Student: The target is a Crinkler effector protein N-terminal domain-containing protein from Suillineae, possibly just one domain of it.

Target sequence: MYANYKLNCLVLGDDPNHIFPVNIAQTQTVGDLKKVIKDEKKHAFRDVDADGLKLWNVDLPLEGDTFEHLNGLKPDPKESLSPWVKLLKVFSEIPEEEHLHIVVQGPPAGELSVNIATLSSTLMAV

Starting antibody Fv, with heavy (H:) and light (L:) chains each numbered sequentially: VH: QVQLTESGPGLVAPSQSLSITCTVSGFSLTDYRVHWVRQPPGKGLEWLVVIWRRGYARYNSALKSRLSISKDNSKSQVFLKMNSLQTDDTAMYYCARNYGIDYWGQGTTLTVSS VL: DIELTQSPATLSVTPGDSVSLSCRASQSLLFVLHWYQQKSHESPRLLIKYIDTLESGIPSRFSGSGSGTDFTLSINSVETEDFGMYFCQQELKYPYTFGGGTKLEIK

This is the structural model for those sequences.
């Protein structure tokens, strides 16, 4: 029986108090994780396709001095996770419950073609 | 005052096992993680293992097959066991606490020699 | 494993000199880079955590800087008590690793 992971996620630039958990099976992929994250943060990412998200794995304790430094996160774009990788290959052991595991970034504003359509609909409704 | 004190056998023959104890005072093992770090004579530091305050452990993968860590919160003790010792396991062994390790024990010397 | 390369291996100075010690990582460390001092026959001592946060009780002549893969420990006006070994450490990914160290010695 495969363990489900409970992954603590933070959208890059958000207040650390907005860290949110995601449940996902270890046999699922990073691409599957993007879909779950978008669904969990549907308002923040409503103009973003799931495959437009970038994810990084980290292993940072959510306590004391580390919690206070989470605003300083600057992940390397070259180290973002590939969507086809299974989560069991990303995490060699069961992720610790009191750590941050995933940092999430949406695409730059200039690449929001889906967002343009959504924004137009919103403006017309007002 | 925070203190960590290592105690161990000093001299061990090759192929035998190491058992060392870290006794802590001034804090609870339910509040802080504890690491083991070693330093061969005249060389740098090598991180071995950490035990989380809830008892979960993470091992240096190069040594994982030979290491085990446990603790007794009520006795304020952390235990390290290392099997199949070789001469290159000769080092000072430190226990240390926290993330951003803020307190270190004095260390205990292990010599592996026939 | 994340490799940390410290340079120079040895730095010979006179008390009063200002110095910089380098630590270079094989991959980005975000903010999880710490500096330790180890004097002869003593345990390591935490100086700076998270690149630039000075540990309580450490003199203000010590400072840290850097980002990504390149980090620096600076000592403004070295004092005789500062001679010893200096190590950087990453706690971003297991296994946690230390640099090989820089020896600060009297000229």

Tutor: The structures and binding effects here all come from computation, and only experiments could confirm them.

Student: The first design is H:Arg58Ser, in CDR-H2. What does the arginine touch, and what happens when it goes?

Tutor: The starting antibody has no reliable placement on the target, so I can't assign it any partners. Predicted binding is reduced, and the placement stays uncertain. Serine gives up both reach and positive charge, which could matter against a target rich in acidic residues. The starting sequence remains the template, the best design so far, on which each mutation is made.

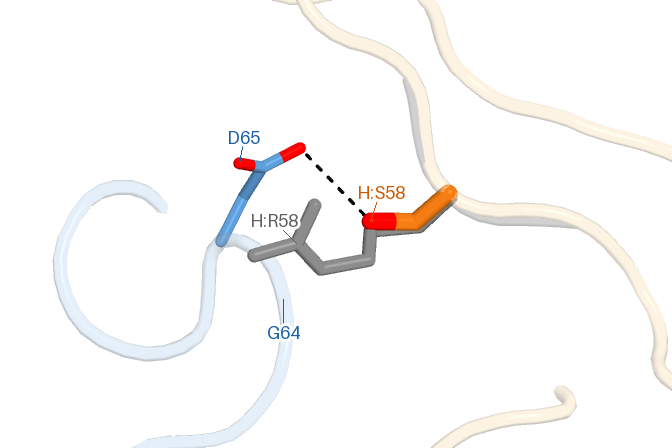
H:Arg58Ser near target Gly64 and Asp65, with the old binder laid onto the new pose; in the close-ups the old side chain is gray, the new one orange and the target's residues blue. Dashes in these pictures mark polar contacts in a single prediction; the discussion ignores those that don't recur across predictions.

Student: What about L:Phe31Trp, a larger aromatic ring in CDR-L1?

Tutor: The phenylalanine's contacts are likewise unknown. The calculation disfavors tryptophan, and no dependable pose emerges. The double ring may be too bulky here, though I can't point to a clash.

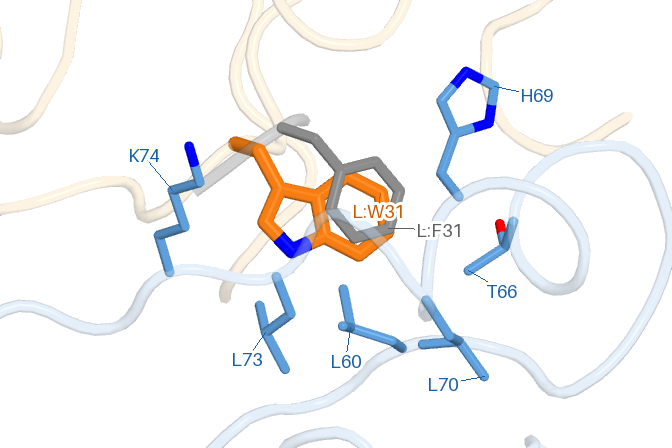
L:Phe31Trp with target Leu60, Thr66, His69, Leu70, Leu73 and Lys74.

Student: Back in CDR-H2, how does H:Arg53Ala fare?

Tutor: This arginine has no established partner either, and with alanine predicted binding is reduced. The complex is still poorly defined. A methyl group cannot form salt bridges, so lost charge is a possible cause.

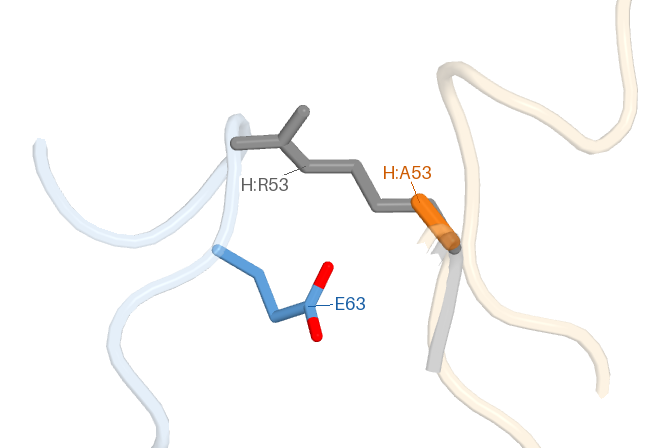
H:Arg53Ala beside target Glu63, with the old binder laid onto the new pose.

Student: H:Arg58Ile puts a branched hydrophobic side chain where we tried serine. What does that do?

Tutor: Starting from the same unplaced arginine, it is disfavored by the calculation, and the pose remains unresolved. Neither a small polar residue nor a greasy one substitutes well, which suggests that arginine's charge or length is useful.

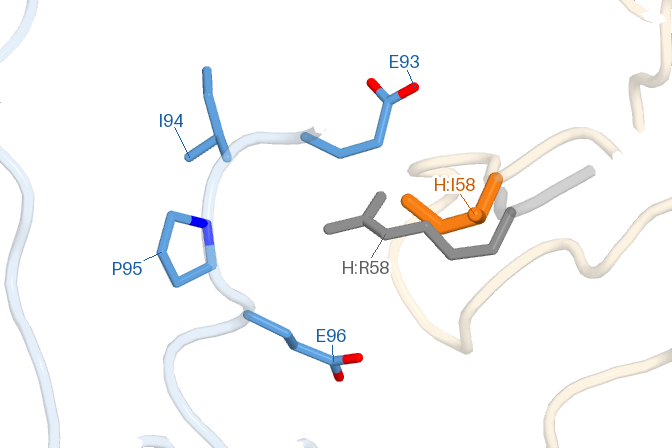
H:Arg58Ile with target Glu93, Ile94, Pro95 and Glu96.

Student: And adding an arginine, with L:Tyr50Arg in CDR-L2?

Tutor: I have no trustworthy contacts for the tyrosine. Predicted binding is reduced, again without a settled pose. Extra positive charge apparently doesn't make up for whatever the ring and hydroxyl supply.

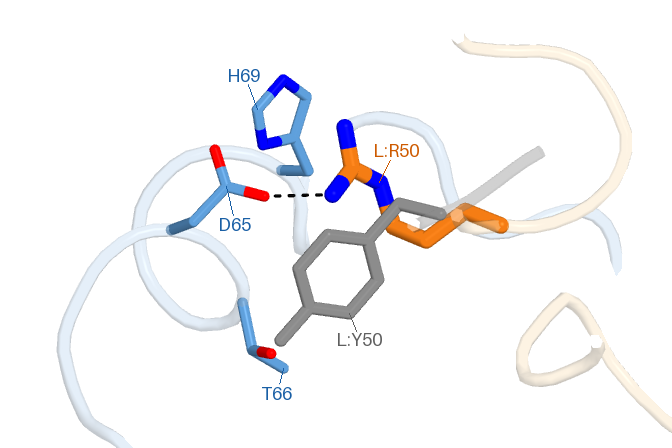
L:Tyr50Arg with target Asp65, Thr66 and His69.

Student: How does H:Arg53Ser compare with the template?

Tutor: The arginine's partners are still undefined, and the calculation disfavors serine, as it did alanine. There is no firm pose to interpret, but both replacements are short and neutral, so I infer a preference for a long, charged side chain.

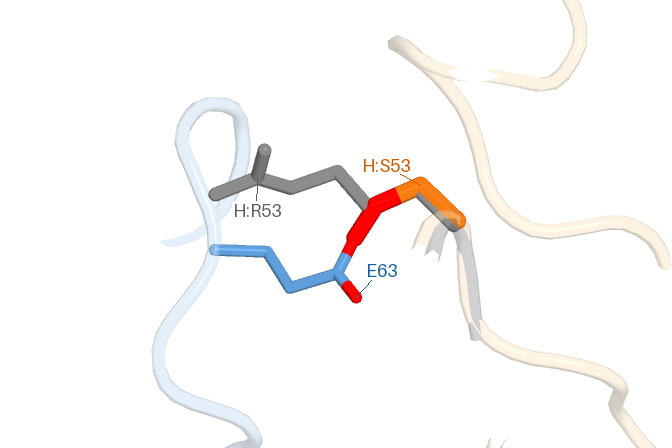
H:Arg53Ser beside target Glu63, with the old binder laid onto the new pose.

Student: L:Glu91Lys reverses a charge in CDR-L3. What is the result?

Tutor: The glutamate can't be tied to any target residue. With lysine, predicted binding is reduced and the docking stays doubtful. No contacts explain this, but making the antibody more positive is evidently not enough in itself.

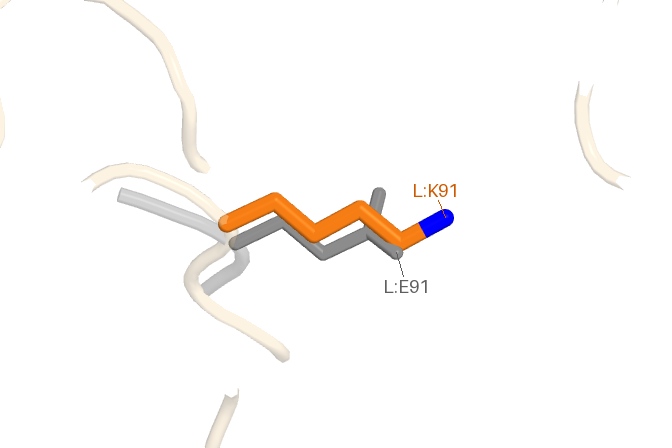
L:Glu91Lys, with no target residue close enough to be drawn.

Student: What happens with L:Tyr50Pro?

Tutor: This replaces the same tyrosine, still without known contacts, and the calculation disfavors it. The pose is no clearer. Proline restricts the backbone and could distort the loop, but since arginine also does worse, loss of the tyrosine side chain is the simpler shared explanation.

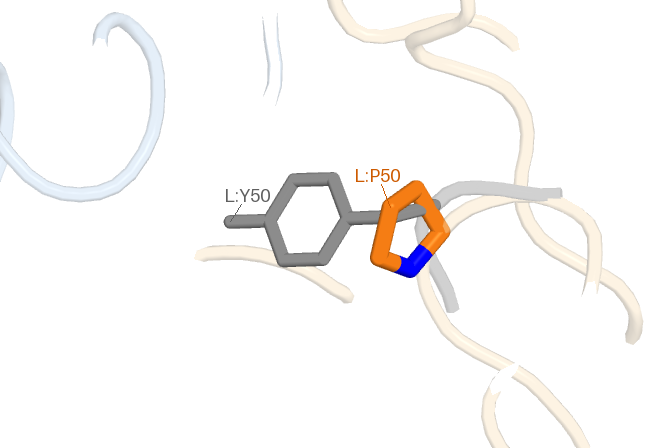
L:Tyr50Pro, with the old binder laid onto the new pose and no target residue close enough to be drawn.

Student: Moving to CDR-H3, what about H:Tyr99Arg?

Tutor: What this tyrosine touches is uncertain too. Predicted binding is reduced, and the antibody still lacks a credible placement. A flat ring may offer packing that a flexible, charged chain cannot, but that is conjecture.

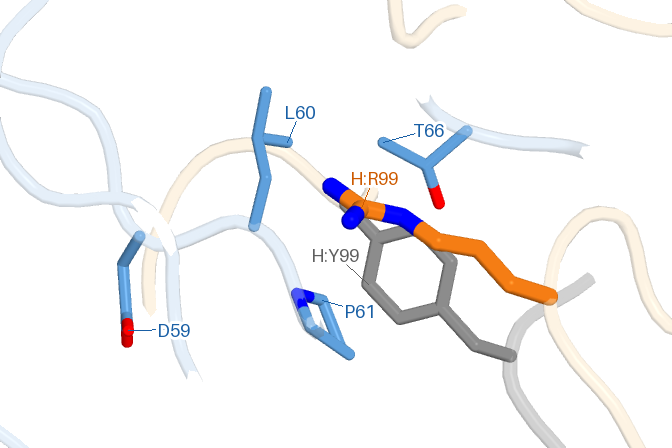
H:Tyr99Arg with target Asp59, Leu60, Pro61 and Thr66.

Student: L:Leu92Val shortens a CDR-L3 side chain by one carbon. How does it come out?

Tutor: The leucine has no assignable contacts. With valine, predicted binding is improved, and this design becomes the template. There is now a pose we can read, in which L:Val92 only grazes target Asp59. So faint a contact hardly explains the gain; perhaps the shorter, branched side chain lets the loop sit better against the target.

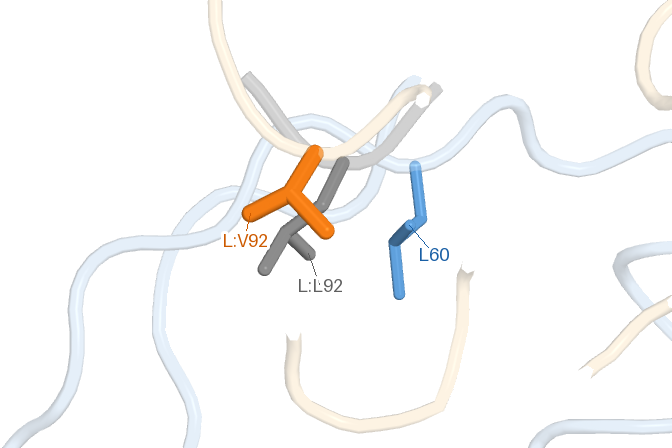
L:Leu92Val near target Leu60.

Student: On that template, what does L:Thr53Asn do in CDR-L2?

Tutor: The threonine hydrogen-bonds to His69, on a target helix. Predicted binding is essentially unchanged. Asparagine keeps the hydrogen bond and also packs against the histidine, so either small polar residue seems able to do the job. The template keeps threonine.

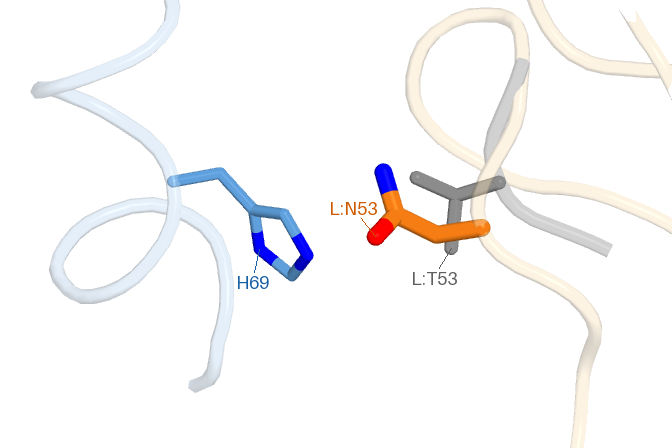
L:Thr53Asn beside target His69.

Student: H:Trp52Ser swaps a large CDR-H2 side chain for a small one. What is the tryptophan doing?

Tutor: It lies against target Pro61, Glu96 and His99, and hydrogen-bonds to Glu96. Replacing it is strongly favored by the calculation, so H:Ser52 joins L:Val92 in the template. The serine itself just brushes Glu96, but H:Arg53 now packs against target Glu63, and H:Arg54 against Glu98. The bulky ring probably kept these arginines from settling onto the acidic loops. A residue can make many contacts and still hinder its neighbors.

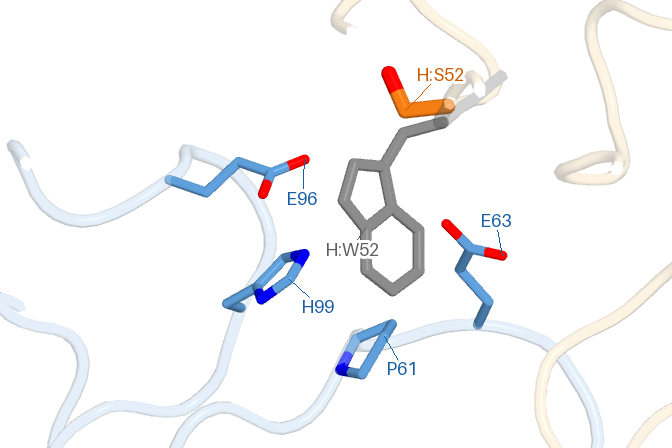
H:Trp52Ser with target Pro61, Glu63, Glu96 and His99.

Student: And H:Tyr56Ser, in the same loop?

Tutor: The tyrosine makes only glancing contact with target Glu96. Predicted binding is improved, and this mutation is carried forward too. Serine touches Glu96 just as lightly, while L:Tyr94 in CDR-L3 gains packing against that glutamate. My inference is that the ring contributed little, and removing it lets the surrounding residues fit more closely.

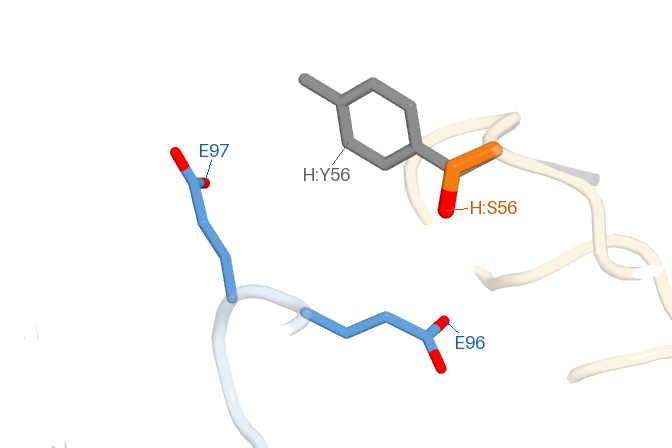
H:Tyr56Ser with target Glu96 and Glu97.

Student: With the template now placed on the target, what do we learn from H:Arg58Tyr?

Tutor: Here the arginine packs against target Glu93 and Glu96, forms salt bridges with both, and hydrogen-bonds to the backbone of Ile94. With tyrosine, predicted binding is sharply reduced, so arginine stays.

The ring rests on Glu96 and His99 but loses the salt bridges and the backbone bond. Elsewhere, H:Arg53 loses its salt bridge to Glu98, L:Tyr50 loses its hydrogen bond to Thr66, and L:Tyr94 switches its hydrogen bond from Glu96 to His99. New packing of H:Tyr99 on Thr66 and L:Ser28 on Glu79 doesn't compensate. The arginine likely anchors this acidic loop, which also fits the earlier results with serine and isoleucine, both uncharged.

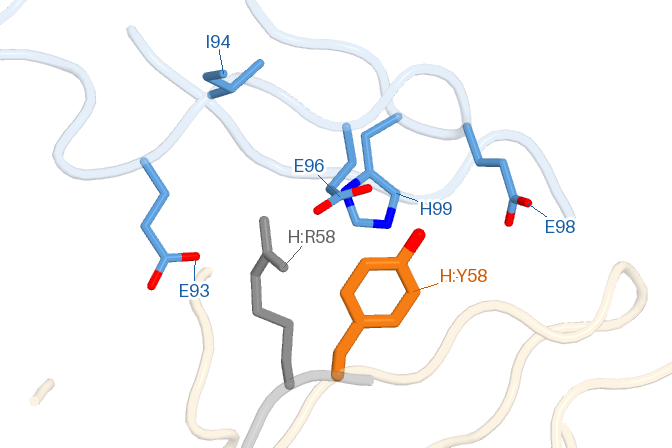
H:Arg58Tyr with target Glu93, Ile94, Glu96, Glu98 and His99.

Student: What about L:Gln27Lys in CDR-L1?

Tutor: The glutamine sits at the fringe, scarcely reaching target Glu79. The calculation is about neutral on this mutation, and the template stays as it is. Lysine makes the same marginal contact, with no salt bridge. Farther away, H:Lys64 gains a salt bridge to target Glu93, while L:Thr53 loses its packing on His69. Those shifts may offset each other, and merely putting a positive charge near a glutamate brings no clear benefit.

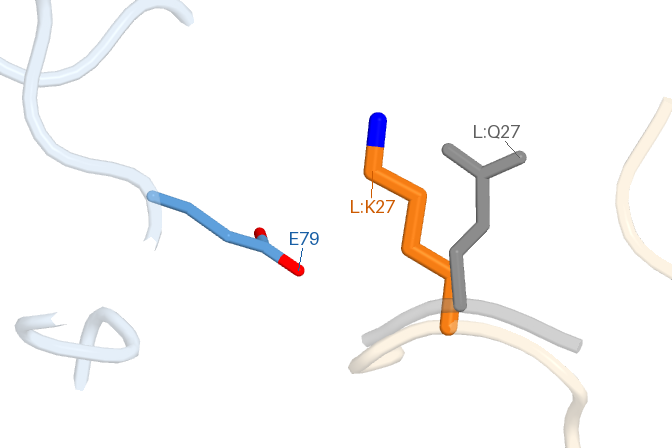
L:Gln27Lys near target Glu79.

Student: And L:Leu30Met, further along that loop?

Tutor: The leucine nestles against target Val58 and Pro75. Predicted binding is about the same, so it is retained. Methionine keeps the Val58 contact but drops Pro75, suggesting that this nonpolar patch tolerates some variation in hydrophobic shape.

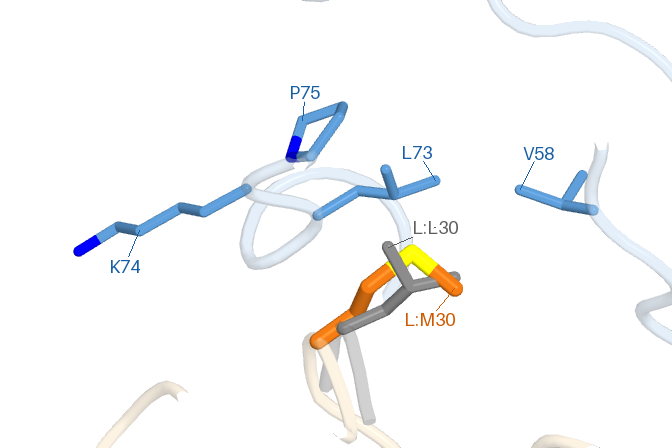
L:Leu30Met with target Val58, Leu73, Lys74 and Pro75.

Student: Which design is best overall?

Tutor: The one carrying L:Leu92Val/H:Trp52Ser/H:Tyr56Ser. Its predicted binding is greatly improved over the start, although the modelled interface is only moderately certain.

Final sequence: VH: QVQLTESGPGLVAPSQSLSITCTVSGFSLTDYRVHWVRQPPGKGLEWLVVISRRGSARYNSALKSRLSISKDNSKSQVFLKMNSLQTDDTAMYYCARNYGIDYWGQGTTLTVSS VL: DIELTQSPATLSVTPGDSVSLSCRASQSLLFVLHWYQQKSHESPRLLIKYIDTLESGIPSRFSGSGSGTDFTLSINSVETEDFGMYFCQQEVKYPYTFGGGTKLEIK

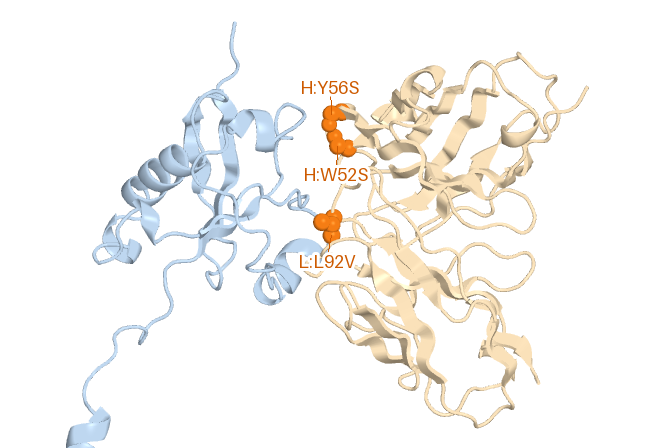
The whole final complex, with the target pale blue, the binder pale orange and the side chains that differ from the start as orange spheres.

Student: So what does this target want from a binder?

Tutor: The predictions favor long, positive side chains facing its acidic loops. H:Arg58 pairs with target Glu93 and Glu96, H:Arg53 with Glu63 and Glu98, H:Arg54 with Glu97 and Glu98, and H:Arg33 with Glu63. Mutations support the importance of H:Arg58 and H:Arg53; the case for the others rests on modelled contacts alone, as it does for the framework salt bridge from L:Lys49 to target Asp65.

Alongside those charges, they favor hydrophobic and aromatic packing. L:Phe31 fits against target Leu60, His69, Leu70, Gly72 and Leu73, leucine or methionine at L:30 meets Val58, and H:Tyr99 rests on Pro61. On the target helix, L:Tyr50 hydrogen-bonds to Thr66 and packs on His69, which also accepts threonine or asparagine at L:53 as a polar partner. L:Tyr94 adds packing and a hydrogen bond at Glu96.

The calculation argues against neutralizing H:Arg53 or H:Arg58, enlarging L:Phe31 to tryptophan, replacing L:Tyr50 or H:Tyr99, and adding positive charge indiscriminately, though most of that evidence comes from designs with uncertain poses. It prefers less bulk at L:92, H:56 and especially H:52, with valine at the first and serine at the other two, probably because this leaves the neighboring residues room to reach the target.